# Fitting a nanobody to cyclopentanol dehydrogenase

A surface that mixes grease and charge poses an awkward problem. A binder gains from covering hydrophobic side chains, but every polar group it buries along the way loses its water and needs a new partner. The site on this cyclopentanol dehydrogenase from Rhodobacterales is such a mixture, with methionines and alanines lying among serines, tyrosines and arginines.

The binder is a 121-residue nanobody. All structures here are computed, and every verdict on binding is a prediction drawn from scoring a modeled interface, not a measurement.

Target sequence: MSARTRRGTMKEGEMKLAGKVVLVTGGGRGIGAAIVRRFAAEGATVAIADIDTRPAEALAADLAGSATGAVFAVSLDVTRSDNWERVIADIAAAHGGVDVLINNAGIYENLPLEEVSDDAWDRMMEVNAKGPFLGARAVMPVMRKRGGGAIVNVSSMAGITGSRASHYSSSKGAVRLLTKSVALLGAPLIRCNSVHPGMVETEMAKAAVAAPGAREQRVAAIPLGRFADPSEIASVVVFLASDEASFITGAEIPVDGGGALA

Starting nanobody: QVQLQESGGGVVGPGGSLRLACAFSGRNFIKYVVAWFRQTPGEERDFVAAINPRGDRTSYGDFVEGRFTITRDNAKNTVNLQMNFLKPEDTADYYCAALRARFLWDDEEYWGQGTQVTVSS

Here is the predicted structure of the unmutated complex.
């Protein structure tokens, strides 16, 4: 066996997700887009799910020239059971199943507790908590038929530590515990883990810290001295979804630069 | 409950030095990032410097160019801004602010009333 043959085998191993079918919710922007790019770079077929397909279509087009697997947009409202059923069935018919689900779609709102309306509470819980539940329920039968799978839920450090945004942190805390239930029920075939980002360089973050000094004040509180790049969240998500994480399930993984410790 | 009081402002010639102090009263000083800002009438507020709760990480606005040093004394609940090589452009009201931010939009933020620095040409 030549050194080139072994490097060819290592090249196949460098594409950690070759032959895998990955569904990413909220995949058209921010952390979701970084996750999509990283799965595509690892050789996966990637369904980019979003309620607004325009950014997802642009991202799929951008990746078409370099991706080894198919990359395509799908319309999905994560709060609707019929949407999940349709999307999972369509992906399974076209691509043979779903191996990885990334529940990344979410919304954020910061209001004082006494200003959170019933509707604002309900909407937050529907998108951030019910969405991942509906996704897990829809995908797990398909994963079992395929012999296994991985689910990664993008929560937040607010789901571990709490925050003044009561409905947001409640919804992300629900995701943390849902992850553990899905891990127990999915074993041994399906792994499920949550990732808990701190402050990440997104368009929303850039807007939030646009005032002079706002970024510097927040960064000063972070032991690693900066916001994370979205690709740094994506790296953890891809690892947890890969066979390299084969003994990791039910875990909650902070990716916050040490912010909660400070 | 948290209150901030700046002191040490005044008039100085170009190239001179001033030391501003920010006294913090209230609980949990060691949990706050403290920052200095400055503002001239009719202009936007500028970020000057920030220091983390432990006092071992600092950041500065671009215009500072190594001339200012922020420090804190957690035993005395004070933050200082040493300003050297002052220029007429440094003339402004200087404010300290204490921030306890864990997430975007989830802030506790308190401001002092400011202290005037004048660098006469």
């Amino acid at each position: 066996m030549s050194a080139r043959t072994r490097r060819g085998t290592m090249k196949e191993g460098e594409m950690k997700l070759a032959g895998k079918v990955v569904l990413v919710t909220g995949g058209g922007r921010g952390i979701g887009a970084a996750i999509v790019r990283r799965f595509a770079a690892e050789g996966a077929t990637v369904a980019i799910a979003d309620i607004d397909t325009r950014p997802a279509e642009a991202l799929a087009a951008d990746l078409a020239g370099s991706a080894t697997g198919a990359v395509f947009a799908v319309s999905l409202d994560v709060t609707r059971s019929d949407n999940w059923e349709r999307v999972i069935a369509d992906i399974a018919a076209a691509h043979g199943g779903v191996d990885v689900l990334i529940n990344n779609a979410g919304i954020y709102e910061n209001l004082p507790l006494e200003e959170v309306s019933d509707d604002a509470w309900d909407r937050m819980m529907e998108v951030n908590a019910k969405g991942p539940f509906l996704g897990a329920r829809a995908v797990m039968p398909v994963m079992r038929k395929r012999g296994g799978g991985a689910i990664v839920n993008v929560s937040s450090m607010a789901g571990i530590t709490g925050s003044r945004a009561s409905h947001y942190s409640s919804s992300k805390g629900a995701v943390r515990l849902l992850t553990k239930s899905v891990a127990l029920l999915g074993a041994p075939l399906i792994r499920c883990n949550s990732v808990h980002p701190g402050m990440v360089e997104t368009e929303m973050a850039k807007a939030a810290v646009a005032a002079p000094g706002a970024r510097e004040q927040r960064v000063a509180a972070i032991p690693l001295g900066r916001f994370a790049d979205p690709s740094e969240i994506a790296s953890v998500v891809v690892f947890l979804a890969s066979d390299e994480a084969s003994f990791i399930t039910g875990a909650e993984i902070p990716v916050d630069g040490g912010g909660a410790l400070a | 409950q948290v209150q901030l009081q700046e002191s040490g402002g005044g008039v100085v010639g170009p190239g001179g030095s001033l030391r501003l102090a920010c006294a913090f009263s209230g609980r949990n000083f060691i949990k706050y990032v403290v920052a200095w800002f400055r503002q001239t009438p009719g202009e936007e507020r500028d970020f000057v410097a920030a220091i983390n709760p432990r006092g071992d990480r600092t950041s500065y606005g671009d215009f500072v160019e190594g001339r200012f040093t922020i420090t804190r004394d957690n035993a005395k609940n004070t933050v200082n801004l040493q300003m050297n090589f002052l220029k007429p452009e440094d003339t402004a009201d200087y404010y300290c602010a204490a921030l306890r931010a864990r997430f975007l939009w989830d802030d506790e933020e308190y401001w002092g009333q400011g202290t005037q620095v004048t660098v006469s040409s």

Residues are numbered sequentially along each chain, without an antibody numbering scheme. At the start, the nanobody's V33, A35, F37, F47 and N52 rest against a largely helical stretch of the target, from G213 to A221. Its CDR3 loop reaches toward the target's Y108, M157, R164 and F227. Each trial makes one or more swaps in the current lead and is judged against that lead.

## The helix face and the CDR3 tip

Trial 1 combines S59->G + A97->S + E109->D, and predicted binding is about the same. In CDR3, the new S97 hydrogen bonds to target Q217, while G59 in CDR2 and D109 in CDR3 give up faint contacts with target E216 and Q217, respectively. Small gains and losses may cancel. The starting design remains the lead.

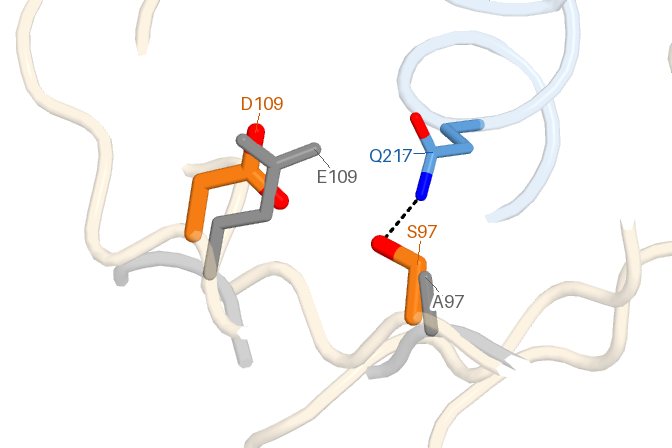
A97->S and E109->D beside target Q217, with old side chains in gray, new ones in orange and target residues in blue. The close-ups each come from a single predicted structure, whose polar contacts are dashed; only those that persist from model to model count as bonds in the text.

Trial 2, L104->D in CDR3, is inferior by the score. The leucine packs against target A205, A208 and F227, and its backbone hydrogen bonds to target Y108. The aspartate variant has no reliable modeled pose, so its contacts are unknown. Plausibly, a charge is a poor substitute in this greasy spot as the loop now sits. The swap is dropped.

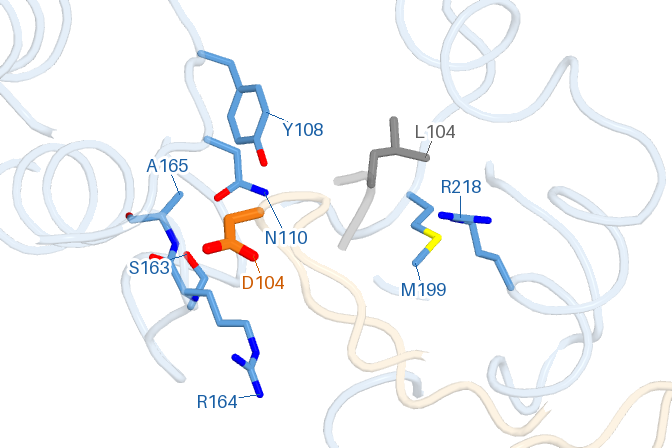
L104->D, with the variant laid onto the earlier pose, near target Y108, R164, M199 and R218.

In trial 3, S59->H gives stronger predicted binding. The serine only grazes target E216, whereas the histidine ring lies against target A220, probably covering helix surface that serine is too short to reach. CDR3 adjusts too: L104 gains a backbone hydrogen bond to target R218 and leaves target A208, and the nanobody's E108 loses its salt bridge to target R164. H59 joins the lead.

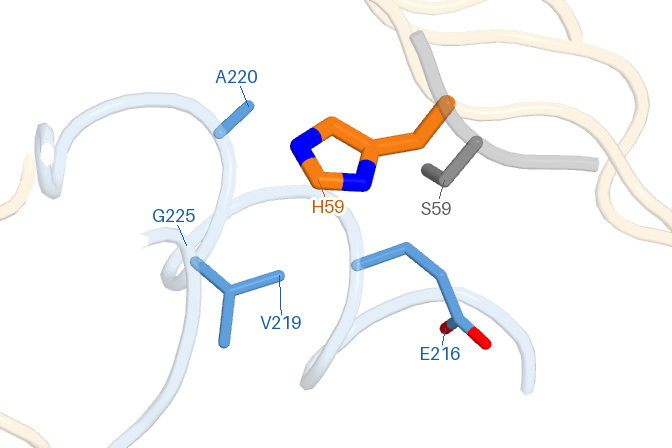
S59->H beside target E216, V219 and A220.

Trial 4 brings A101->I + F103->G + L104->D, a set that is expected to help. At nanobody position 101, isoleucine packs against target M199, R218 and A221, which alanine scarcely reaches. Glycine at 103 gives up the phenylalanine's packing on target M157, A158 and S163 but makes a backbone hydrogen bond to target T161. D104 takes up different surroundings from the leucine, lying against target G198 and hydrogen bonding to target S156 and Y168. The nanobody's W105 picks up target M199, formerly a leucine contact.

The aspartate that fares poorly in trial 2 now has two hydroxyl partners. Removing the neighboring ring may let it reach them, though no single swap can take the credit. All three carry forward.

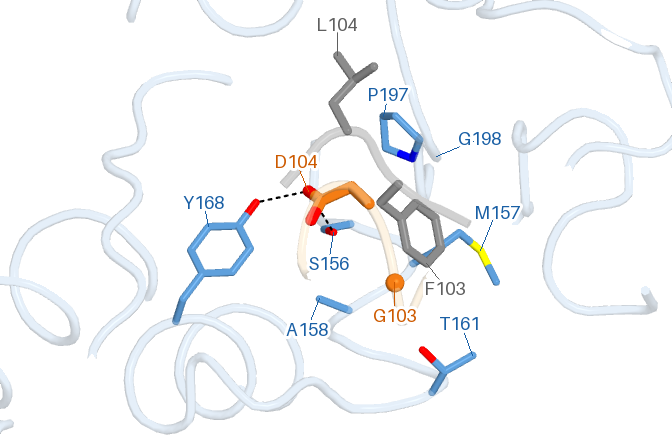
L104->D and F103->G near target S156, M157, T161 and Y168, with the old binder laid onto the new pose.

With V33->I in CDR1, trial 5 has weaker predicted binding. Valine touches target Q217, A220 and A221, while isoleucine keeps only A221, and the nanobody's F47 loses target G213. The fit seems close enough that one extra carbon nudges the helix away. Valine stays.

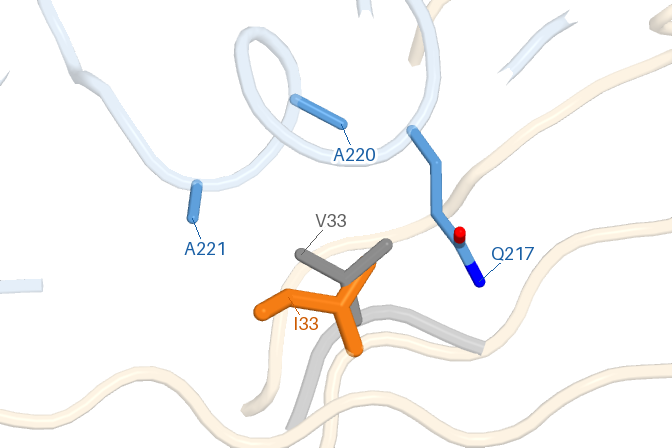
V33->I against target Q217, A220 and A221.

## Around the target's S163 and R164

Trial 6, R102->N in CDR3, leaves the score essentially unchanged. Both side chains pack against target S163, which suggests that the arginine's length and charge contribute little. The lead keeps R102.

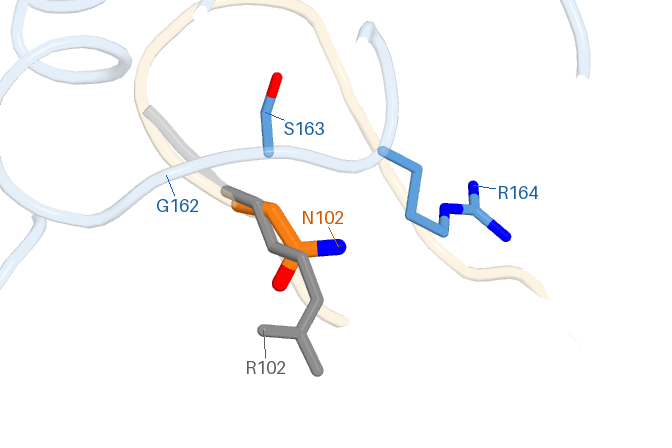
R102->N beside target G162, S163 and R164.

G103->P, in trial 7, is expected to hurt badly. Proline packs on target M157 and A158, but the glycine's backbone hydrogen bond to target T161 disappears. Farther off, the nanobody's R57 loses its hydrogen bonds to the target backbone at A220 and I222. A rigid ring probably reshapes a tight turn and shifts the whole binder, a cost that new D104 contacts with target Y108 and Y168 do not repay. The swap is discarded.

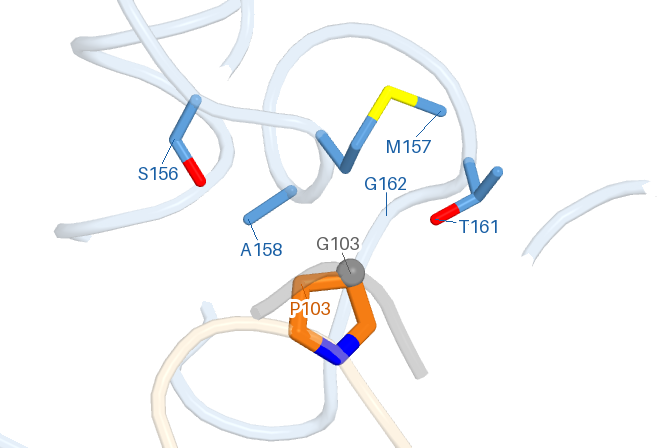
G103->P near target M157, A158 and T161.

Trial 8 tries R102->L, which is superior by the score. Leucine retains target S163 and adds packing on target R164, although the nanobody's I101 loses target R218 and its E108 loses R164. An arginine's stem is hydrocarbon, so it can make a good resting place for a nonpolar side chain. Since neutral asparagine brings no gain, that packing is a likelier explanation than charge removal alone. This variant becomes the lead.

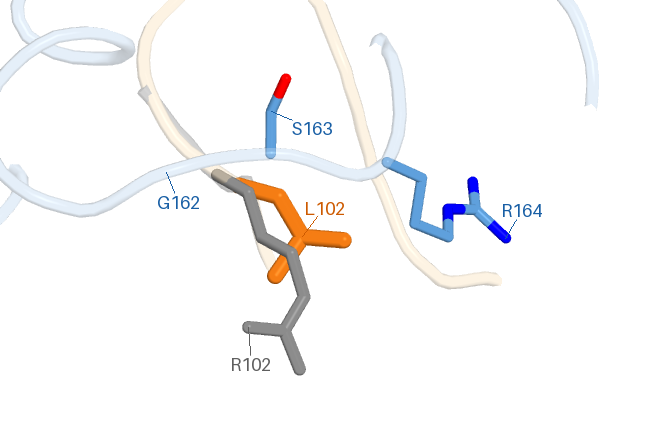
R102->L beside target G162, S163 and R164.

For trial 9, P53->S + A97->M + D106->N, predicted binding is far weaker. CDR2 position 53 hardly meets the target with either residue. M97 packs on target Q217, while the nanobody's V33 and A35 lose it, perhaps through crowding. In CDR3, D106 has a salt bridge and a hydrogen bond to target R164, plus a hydrogen bond to target N110. Neutral N106 loses these and bonds to target Y108 and S163 instead. The missing charge pair is a reasonable suspect, but the three swaps cannot be separated, and none is kept.

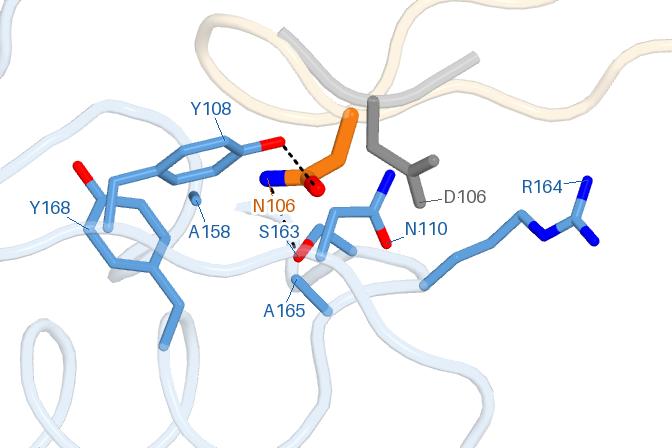
D106->N among target Y108, N110, S163 and R164.

## The pocket at the target's S156 and Y168

Trial 10, D104->W, is far inferior by the score. Tryptophan packs against target Y108, Y168, G198 and M204 and makes a backbone hydrogen bond to Y108. It forfeits the aspartate's hydrogen bonds to target S156 and Y168, however, and the nanobody's W105 loses target M204. The added bulk apparently cannot make up for the lost polar pairing, so D104 stays.

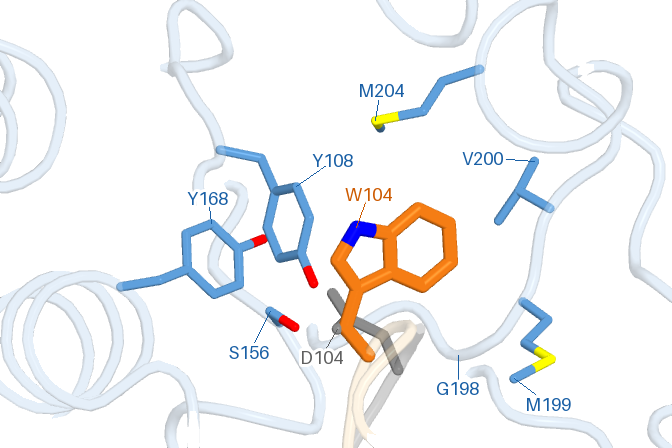
D104->W among target Y108, S156, Y168 and M204.

Trial 11 tests D104->F, and predicted binding again falls sharply. The ring touches target Y108, A158 and Y168 but cannot hydrogen bond to the two hydroxyls. Together, the aromatic variants suggest that this pocket prefers a small acceptor once the loop sits this way. The lead is unchanged.

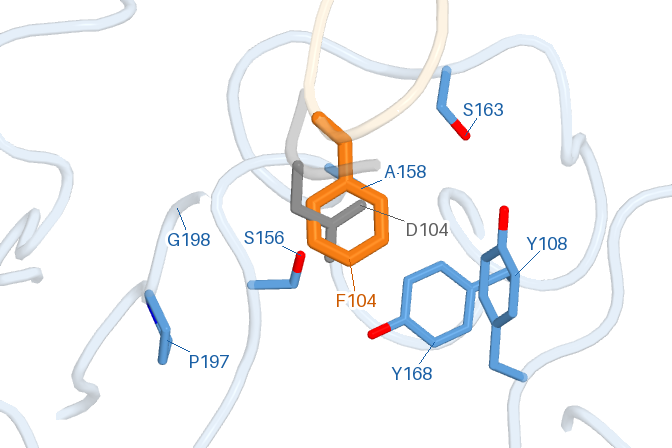
D104->F near target Y108, S156, A158 and Y168.

## The flanks of CDR3

E109->T, in trial 12, is expected to hurt a great deal. In the current lead, the glutamate hydrogen bonds to target Q217, which the shorter threonine hardly reaches. CDR2 loosens as well, with N52, R57 and H59 losing contacts to target A220, I222 and E216, respectively. Shortening residue 109 passes unnoticed among the swaps of trial 1, but there the glutamate has no such bond to lose. Its reach seems to matter in this later pose, and E109 is retained.

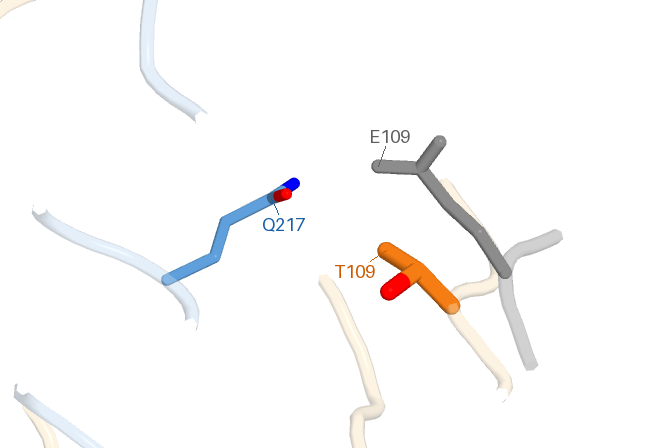
E109->T beside target Q217.

Trial 13, L102->F, makes no clear difference to predicted binding. Phenylalanine covers the same target S163 and R164. The nanobody's E108 regains its salt bridge to R164, while its A35, N52 and H59 lose helix contacts. Either hydrophobic side chain appears to serve, and leucine stays.

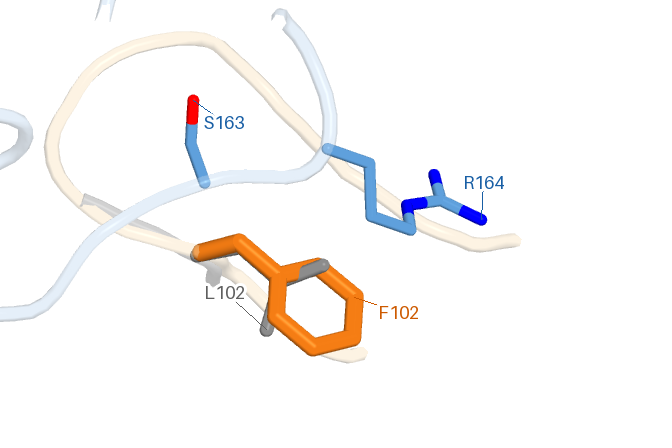
L102->F against target S163 and R164.

In trial 14, G103->K is far inferior by the score. In this lead, the glycine only brushes target M157, A158, T161 and G162. The lysine variant yields no trustworthy pose, so contacts cannot explain the result. Given the proline outcome, position 103 may need to stay small and flexible when D104 occupies its pocket. The swap is not kept.

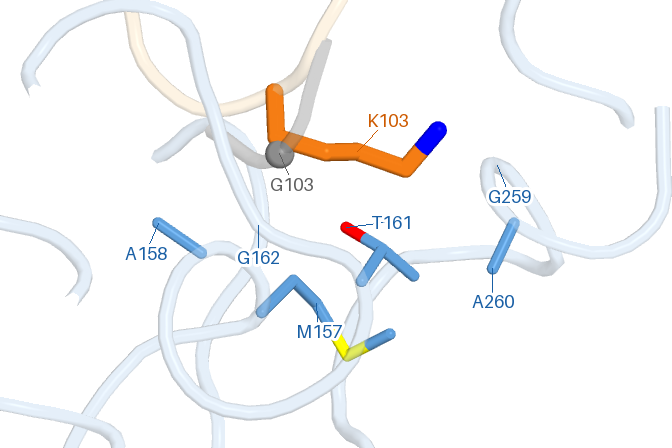
G103->K near target M157, A158, T161 and G162.

## The assembled interface

The best design is the lead from trial 8, carrying S59->H + A101->I + R102->L + F103->G + L104->D. Its predicted binding is far stronger than the starting nanobody's, and its interface is modeled with confidence.

Final nanobody: QVQLQESGGGVVGPGGSLRLACAFSGRNFIKYVVAWFRQTPGEERDFVAAINPRGDRTHYGDFVEGRFTITRDNAKNTVNLQMNFLKPEDTADYYCAALRILGDWDDEEYWGQGTQVTVSS

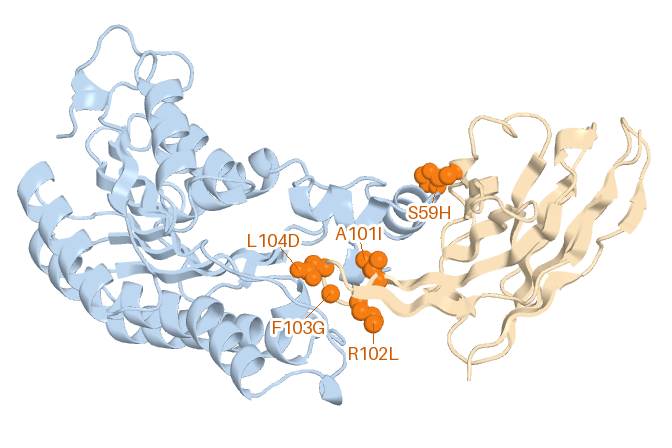
The final complex, with the target in pale blue, the nanobody in pale orange and side chains that differ from the start as orange spheres.

## What this target wants

In CDR3, the predictions favor a small acidic side chain at 104, paired with the target's S156 and Y168, and a glycine beside it at 103. Hydrophobic residues surround this pair: I101 on target M199 and A221, leucine or phenylalanine at 102 on target S163 and R164, and W105 across target M199, M204 and F227. The nanobody's D106 and D107 form salt bridges with target R164 and R218, although neither they nor W105 are tested individually.

Along the target helix, the models favor a compact valine at 33, a histidine at 59 covering target A220, and a glutamate at 109 long enough to reach target Q217. The nanobody's F37, F47 and R57 hold the surrounding surface.

The predictions argue against extra bulk at 33, threonine at 109, and proline or lysine at 103. In the final loop, aromatic rings at 104 are also disfavored, yet aspartate there is expected to help only together with the neighboring swaps.